# Side-chain replacements in a nanobody against a Paenibacillus metallophosphoesterase

Target, a metallophosphoesterase from Paenibacillus: MNMNTTEVLSPDSVLVQREGNIASDMDGEKVMLNVKNGKYYNLGEVGGEIWEALASPVSIRQIAGKMQEIFEVPAEVAQQDVIDFVQNLLNEDLVSIVSGP

Starting nanobody, numbered sequentially along the chain: QVQLVESGGGVVQPGRSLRLSCAASGSTSSIVNMGWYRQAPGKQRELVASIDIPPEVLNYADSVKGRFTISRDNSKNTMYLQMNSLKPEDTAVYYCYAIVLDLDDDGEPVLVRYWGQGTQVTVSS

Modelled complex:
């Protein structure tokens, strides 16, 4: 059963980085190489902060709160931008959804 | 180590074209991405175009889409930037860069960026 590819993310969704990526900071931007598919990703500054937050299981709501603080954007904008970005990470198999107990 | 040598810059009139080249040498088998940044006087360096190695995914800044084309000769580790319909705002020093997969002091994988010396492009009437 596919648990990731059709699921709609919500503010309560919890996600975490998958293994197998090489990430480095370059002038405030996060860059990354996925070892399995060989793709290079430039996550940028905002995406880099989102990626760092995903180093441990974390909810969309928690990430959005952090982004509001760091980048001084409205709450609704932060939450939607985080959802969109994390969905792209999920589609690229760079993160996984953490199942509840 | 990777060395990058740019060529093809110059002074041209608006509407004209230039083709930049970037030849990579040294330990080039670990290059995973290449591209071009530019820096105009008093501005921050900005990404112009890039190409993954492999897969060959191309990226362009919005300001150059439709006018610039990045390409690569896979057999020679040489990258090109074809710049058509040049405008005065394209005036800048253009820097080739390469992203290399390397190891840090602890033997862990790391990405390292190398820069060329830059080539001046001036678009003026």
């Amino acid at each position: 059963m596919n648990m990731n590819t059709t699921e709609v993310l919500s503010p309560d969704s919890v996600l975490v980085q998958r293994e197998g990526n090489i990430a480095s900071d370059m002038d405030g931007e996060k860059v990354m190489l996925n070892v399995k598919n060989g793709k290079y990703y430039n996550l940028g500054e905002v995406g880099g902060e989102i990626w760092e937050a995903l180093a441990s299981p974390v909810s969309i709501r928690q990430i959005a709160g952090k982004m509001q603080e760091i980048f001084e954007v409205p709450a609704e904008v932060a939450q939607q931008d985080v959802i969109d970005f994390v969905q792209n990470l999920l589609n690229e198999d760079l993160v996984s959804i953490v199942s509840g107990p | 180590q990777v060395q990058l040598v740019e060529s093809g810059g110059g002074v041209v009139q608006p509407g004209r074209s230039l083709r930049l080249s970037c030849a990579a040498s040294g330990s080039t088998s670990s290059i995973v991405n290449m591209g071009w940044y530019r820096q105009a006087p008093g501005k921050q360096r900005e990404l112009v175009a890039s190409i993954d190695i492999p897969p060959e995914v191309l990226n362009y800044a919005d300001s150059v889409k439709g006018r610039f084309t990045i390409s690569r000769d896979n057999s020679k580790n040489t990258m090109y930037l074809q710049m058509n319909s040049l405008k005065p705002e394209d005036t800048a020093v253009y820097y080739c860069y390469a992203i290399v997969l390397d190891l840090d002091d602890d033997g862990e994988p790391v990405l390292v960026r190398y820069w060329g010396q830059g080539t001046q492009v001036t678009v003026s009437s």

All structures were computed, so every effect on binding is a prediction rather than a measurement.

## Round 1: p.Val32Thr, p.Asn33Phe, p.Arg113Gly

In the binder's CDR1, Val32 contacted target Leu33 and Asn33 contacted target Tyr40. In CDR3, Arg113 lay against target Met26 and formed a salt bridge with Asp27. Replacing all three sharply lowered predicted affinity. The variant could not be placed reliably, and loss of the charge pair was one possible cause.

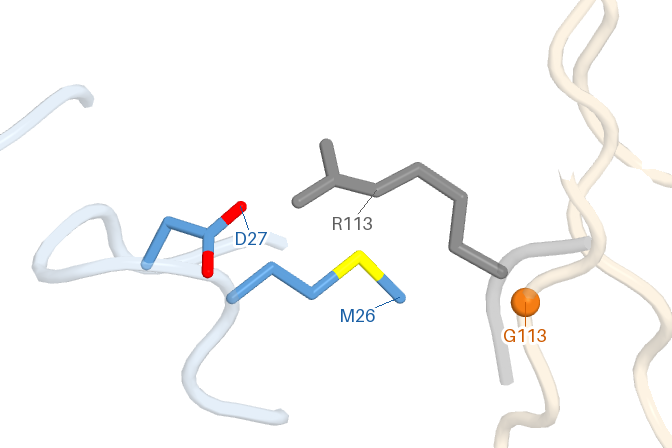
p.Arg113Gly overlaid on the earlier pose, with the old side chain gray, the new residue orange and target Met26 and Asp27 blue. Each close-up shows one of several predicted models, with close polar atoms joined by dashes; the text goes by what most predictions agree on, which may be fewer bonds.

## Round 2: p.Val112Leu

Binder Val112, in CDR3, only grazed target Met26. Leucine left predicted affinity essentially unchanged and was not kept. Its contact was equally marginal, suggesting that the extra carbon found little to bury.

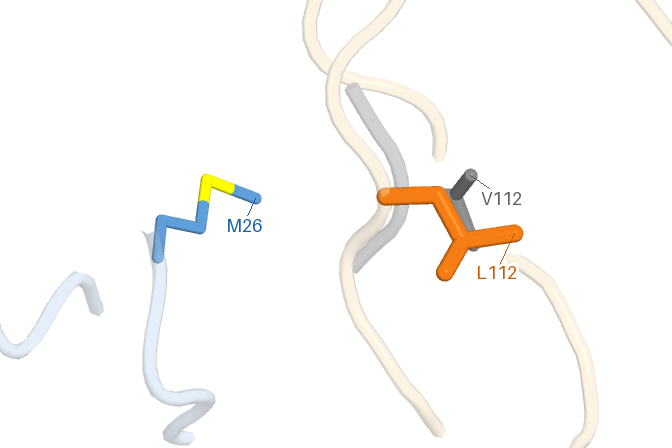
p.Val112Leu beside target Met26.

## Round 3: p.Asn33Arg, p.Pro55Tyr, p.Ile99Tyr

Binder Asn33 and Ile99 (CDR3) shared target Tyr40, with Ile99 also reaching Met26, while Pro55 (CDR2) rested on target Gly38. The variant greatly underperformed the starting design in silico. No dependable binding arrangement emerged, perhaps because three larger side chains crowded the interface.

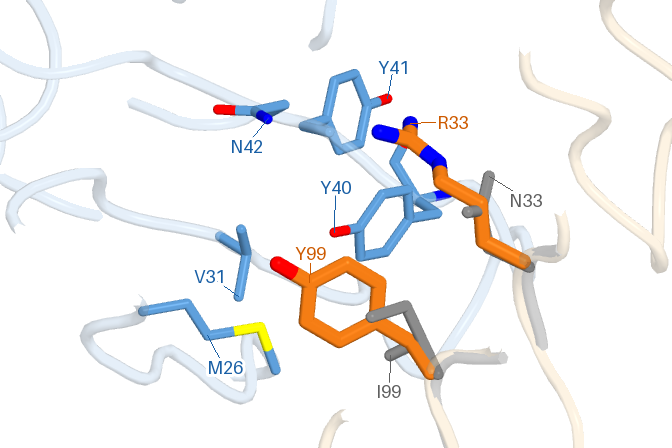
p.Asn33Arg and p.Ile99Tyr overlaid on the earlier pose, with target Met26, Val31, Tyr40, Tyr41 and Asn42.

## Round 4: p.Leu111Ile

Binder Leu111, in CDR3, nestled among target Ile22, Val31, Met32 and Leu33 and made a backbone hydrogen bond to Ser24. Isoleucine was predicted to weaken binding. It kept the hydrogen bond but exchanged Ile22 for Met26, and binder Leu101 also lost Ile22. Branching nearer the backbone probably suited this hydrophobic patch less well.

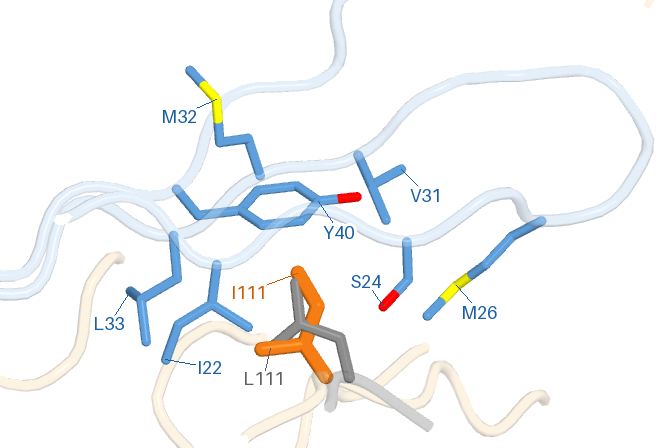
p.Leu111Ile among target Ile22, Ser24, Met26, Val31, Met32, Leu33 and Tyr40.

## Round 5: p.Leu101Phe, p.Val112Tyr, p.Arg113Gly

Within CDR3, Leu101 touched target Ile22, Val112 skimmed Met26, and Arg113 engaged Met26 and Asp27. With these replaced, the modelled interaction became much weaker. The new contacts were uncertain, but glycine could not supply the salt bridge and may have loosened the loop.

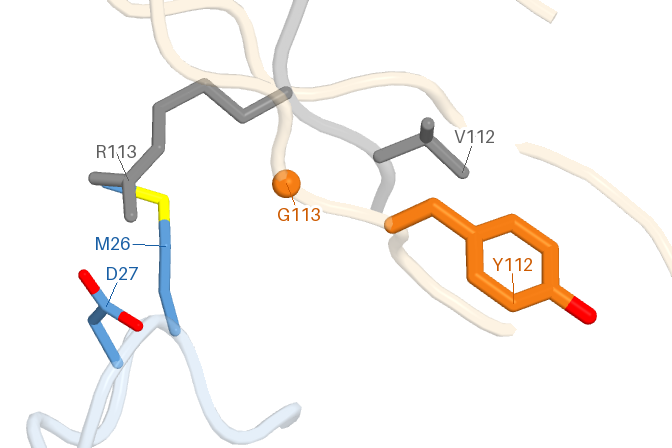
p.Arg113Gly and p.Val112Tyr near target Met26 and Asp27.

## Round 6: p.Asp52Val

Binder Asp52, in CDR2, made only glancing contact with target Tyr40. Valine was expected to hurt binding severely, and no reliable complex was obtained. So slight a contact did not explain the loss; the aspartate may instead have supported the loop's shape.

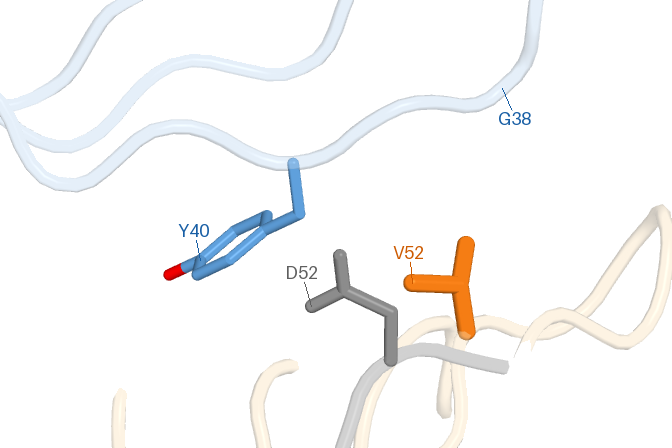
p.Asp52Val near target Gly38 and Tyr40.

## Round 7: p.Pro54Arg, p.Pro55Leu, p.Leu101Asp

In CDR2, Pro54 brushed target Gly38 and Pro55 sat against it, while binder Leu101 met target Ile22. Predicted affinity fell steeply, and the variant's placement was unresolved. Removing two prolines could have relaxed CDR2, and aspartate was a poor chemical match for a hydrophobic neighbour.

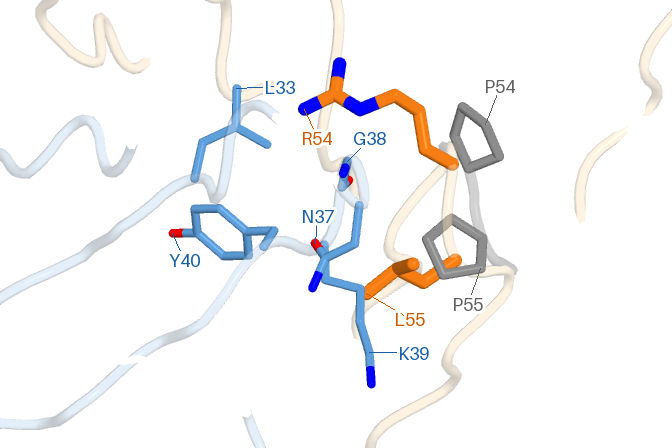
p.Pro55Leu and p.Pro54Arg overlaid on the earlier pose, with target Leu33, Asn37, Gly38, Lys39 and Tyr40.

## Round 8: p.Met34Thr, p.Asp105Glu, p.Asp106Tyr

Binder Met34 (CDR1), Asp105 and Asp106 (both CDR3) had no persistent contact with the target. The variant outperformed the starting design in silico and became the best design so far, carrying all three replacements forward. The new residues made no lasting contacts either. An indirect effect on loop shape was possible, but no single replacement could be credited.

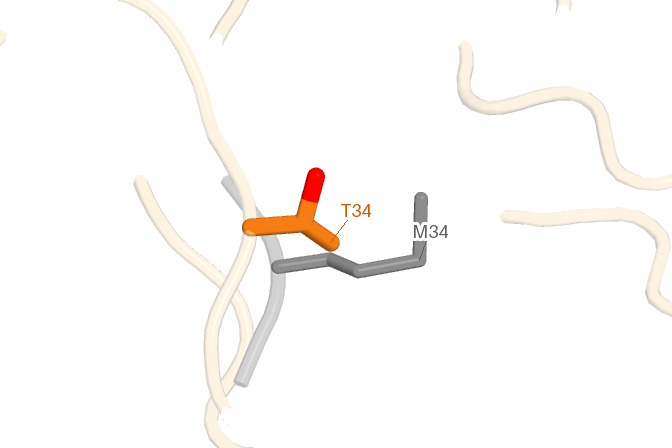
p.Met34Thr, with no target residue near enough to be drawn.

## Round 9: p.Pro55Ile, p.Leu101Trp, p.Pro109Phe

In the updated binder, Pro55 grazed target Lys39, Leu101 lay against target Leu33, and Pro109 (CDR3) met target Ile22. These replacements were predicted to weaken binding greatly. Modelling gave no trustworthy arrangement, possibly reflecting excess bulk or the loss of proline rigidity.

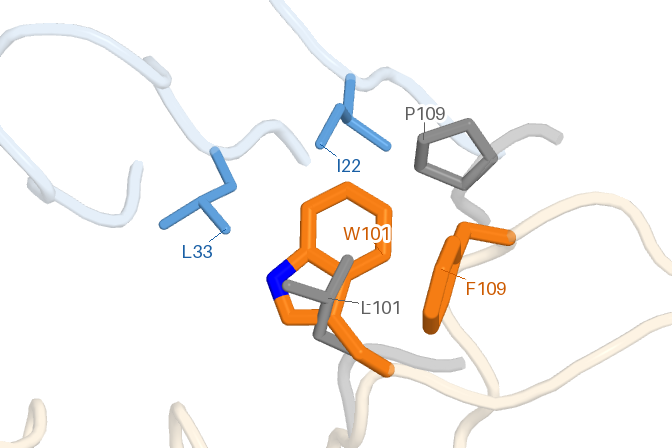
p.Leu101Trp and p.Pro109Phe overlaid on the earlier pose, with target Ile22 and Leu33.

## Round 10: p.Arg113Tyr

Binder Arg113 still leaned on target Met26 and paired with Asp27. Tyrosine alone caused a large drop in predicted affinity. Although its contacts could not be assigned, a neutral ring cannot form a salt bridge, which suggested that the charge pair mattered.

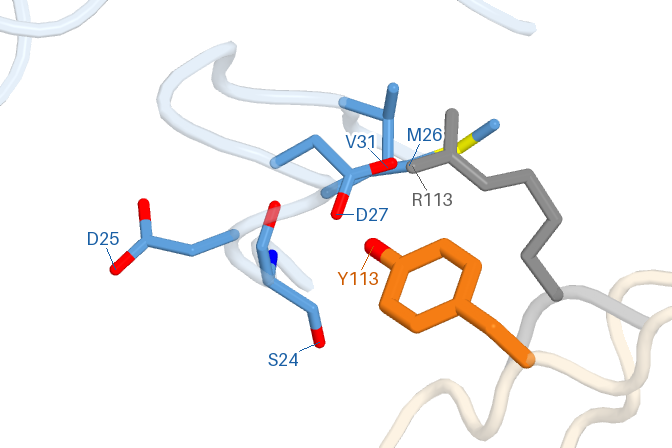
p.Arg113Tyr with target Ser24, Asp25, Met26, Asp27 and Val31.

## Round 11: p.Ile99Val, p.Leu101Glu, p.Val110Ser

In CDR3, Ile99 spanned target Met26 and Tyr40, Leu101 contacted Leu33, and Val110 skimmed Ile22 and Ser24. The modelled interaction got far weaker. Val99 retained only Tyr40, Glu101 shifted to Ile22, Ser110 stayed peripheral, and binder Leu111 gained Ile22. Losing the Met26 contact and placing a charge against a hydrophobic residue were both plausible causes.

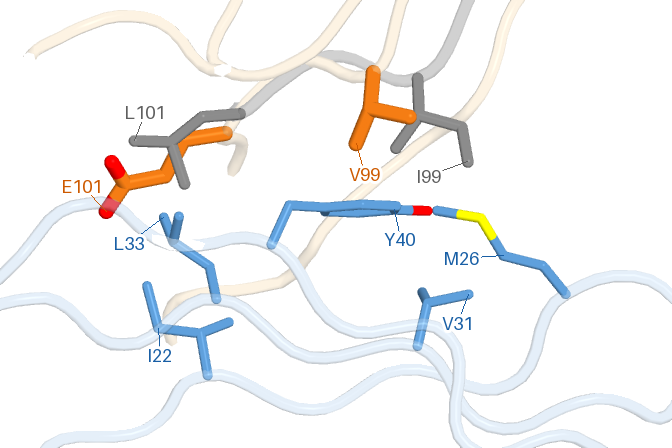
p.Ile99Val and p.Leu101Glu with target Ile22, Met26, Val31, Leu33 and Tyr40.

## Round 12: p.Asn33Trp, p.Ile99Trp, p.Leu111Asn

Binder Asn33 and Ile99 adjoined target Tyr40, Ile99 also met Met26, and Leu111 covered target Val31, Met32 and Leu33. In silico, the variant underperformed the best design so far by a wide margin. It found no well-defined position; two tryptophans may have overfilled the site while asparagine removed hydrophobic surface.

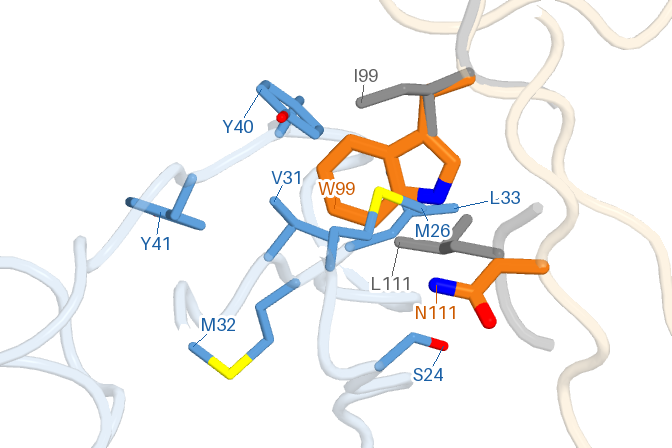
p.Ile99Trp and p.Leu111Asn overlaid on the earlier pose, with target Ser24, Met26, Val31, Met32, Leu33, Tyr40 and Tyr41.

## Round 13: p.Leu111Phe

Binder Leu111 lay along target Val31 to Leu33, its backbone bonded to Ser24. Phenylalanine was expected to hurt binding considerably. It kept those three neighbours and also pressed against Ile22, Ser24 and Met26, but the hydrogen bond disappeared. Binder Pro55 gained target Lys39, while Leu101 lost Leu33. The larger ring probably displaced the backbone, so touching more residues did not mean a better fit.

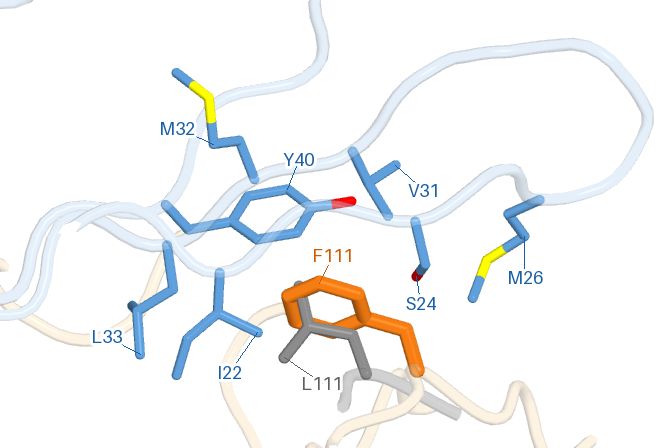
p.Leu111Phe among target Ile22, Ser24, Met26, Val31, Met32, Leu33 and Tyr40.

## Round 14: p.Pro54Ala, p.Leu111Asp, p.Arg113Lys

Binder Pro54 lightly touched target Gly38 to Tyr40, Leu111 occupied the hydrophobic patch, and Arg113 engaged target Met26 and Asp27. Predicted affinity fell sharply, with no credible docking. Lysine preserved the positive charge, making aspartate on a nonpolar surface a likely, though not isolated, cause.

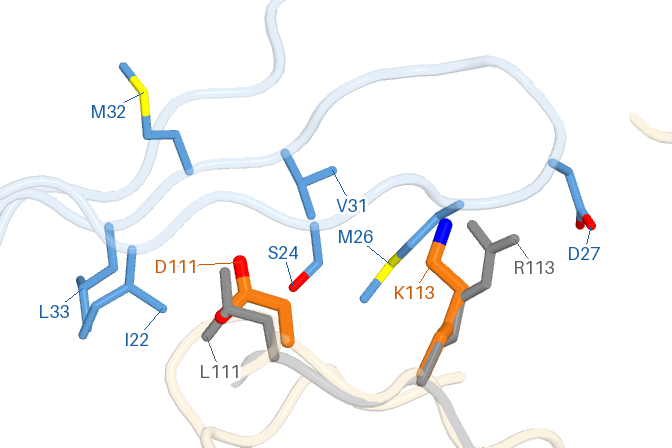
p.Leu111Asp and p.Arg113Lys overlaid on the earlier pose, with target Ile22, Ser24, Met26, Asp27, Val31, Met32 and Leu33.

## Round 15: p.Ile99Glu, p.Leu111Tyr, p.Val112Pro

Binder Ile99 contacted target Met26 and Tyr40, Leu111 covered Val31 to Leu33, and Val112 brushed Met26. The replacements made the modelled interaction much weaker and left its geometry uncertain. A buried charge, an oversized ring or a proline beside the backbone hydrogen bond could each have contributed.

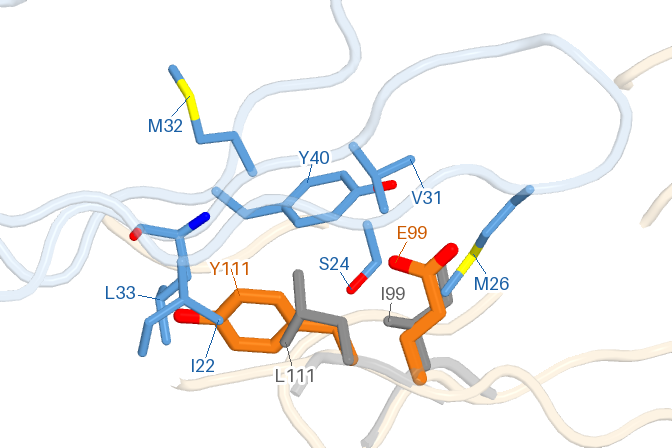
p.Leu111Tyr and p.Ile99Glu overlaid on the earlier pose, with target Ile22, Ser24, Met26, Val31, Met32, Leu33 and Tyr40.

## Round 16: p.Leu101Val

Binder Leu101 rested against target Leu33. With valine, predicted affinity held roughly steady, and leucine was retained. Val101 only grazed target Ile22 and Leu33, but binder Leu111 picked up Ile22, perhaps compensating for the shorter side chain.

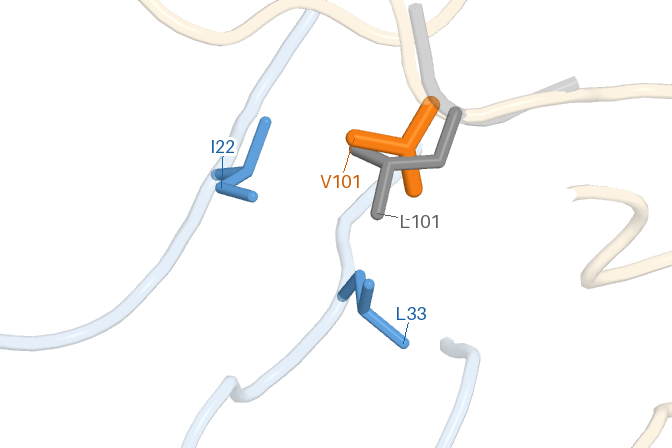
p.Leu101Val near target Ile22 and Leu33.

## Round 17: p.Val32Leu, p.Leu101Glu, p.Arg113Val

Binder Val32 and Leu101 both contacted target Leu33, and Arg113 held target Met26 and Asp27. The combination was predicted to weaken binding severely. New contacts could not be established, but the missing salt bridge and an acid at position 101 echoed earlier losses.

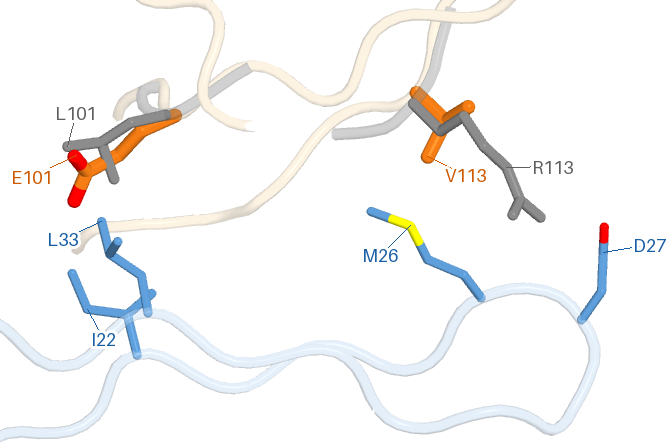
p.Arg113Val and p.Leu101Glu overlaid on the earlier pose, with target Ile22, Met26, Asp27 and Leu33.

## Round 18: p.Pro54Lys

Binder Pro54 skirted target Gly38, Lys39 and Tyr40. With lysine, predicted affinity rose, and the replacement was kept. Lys54 lightly touched the same residues plus Asn37, while binder Pro55 settled against target Lys39. No new salt bridge appeared, so the gain may have come from a small adjustment of CDR2.

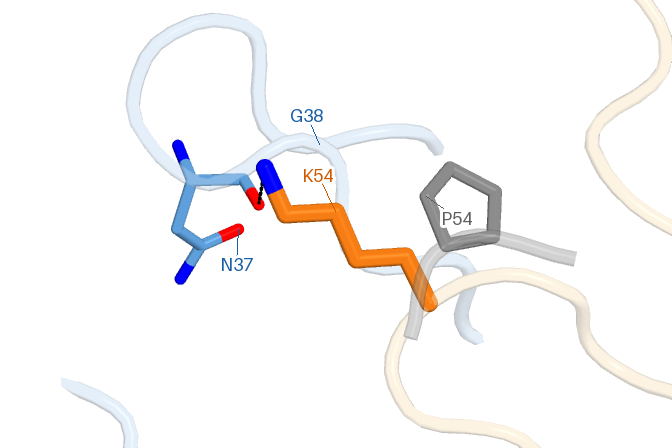
p.Pro54Lys beside target Asn37 and Gly38.

## The final design and what the predictions favored

The best design overall combined p.Met34Thr, p.Pro54Lys, p.Asp105Glu and p.Asp106Tyr. It far outperformed the starting design in silico, although its interface was modelled with only moderate confidence.

Final sequence: QVQLVESGGGVVQPGRSLRLSCAASGSTSSIVNTGWYRQAPGKQRELVASIDIKPEVLNYADSVKGRFTISRDNSKNTMYLQMNSLKPEDTAVYYCYAIVLDLDEYGEPVLVRYWGQGTQVTVSS

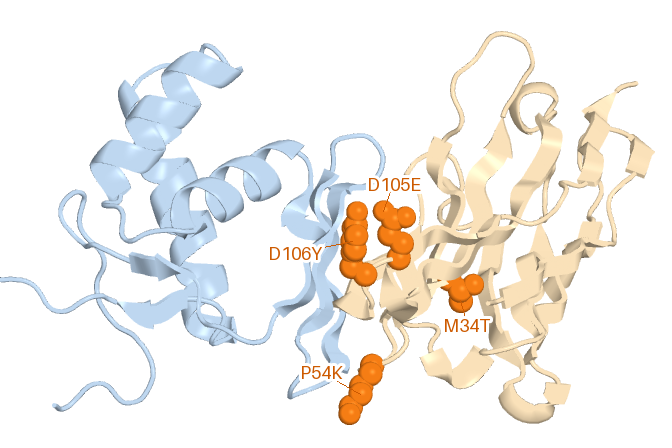
The final complex, with the target pale blue, the binder pale orange and side chains that differ from the start as orange spheres.

The predictions favored medium-sized aliphatic side chains against the target's hydrophobic strands. Binder Leu111 covered target Val31, Met32 and Leu33 while hydrogen bonding to Ser24, and neither isoleucine nor phenylalanine matched it. Ile99 bridged target Met26 and Tyr40, Pro109 met Ile22, and position 101 accepted leucine or valine. Beside this patch, Arg113 supplied a long, positive partner for target Asp27.

In the other loops, the favored design kept Val32 against target Leu33 and Tyr40, Asn33 against Tyr40 and Pro55 against Lys39, along with Asp52. Predicted gains came from positions at or beyond the interface edge. The models argued against removing Arg113 or Asp52 and, mostly through combined replacements, against putting large aromatic or acidic side chains at positions 99, 101 and 111.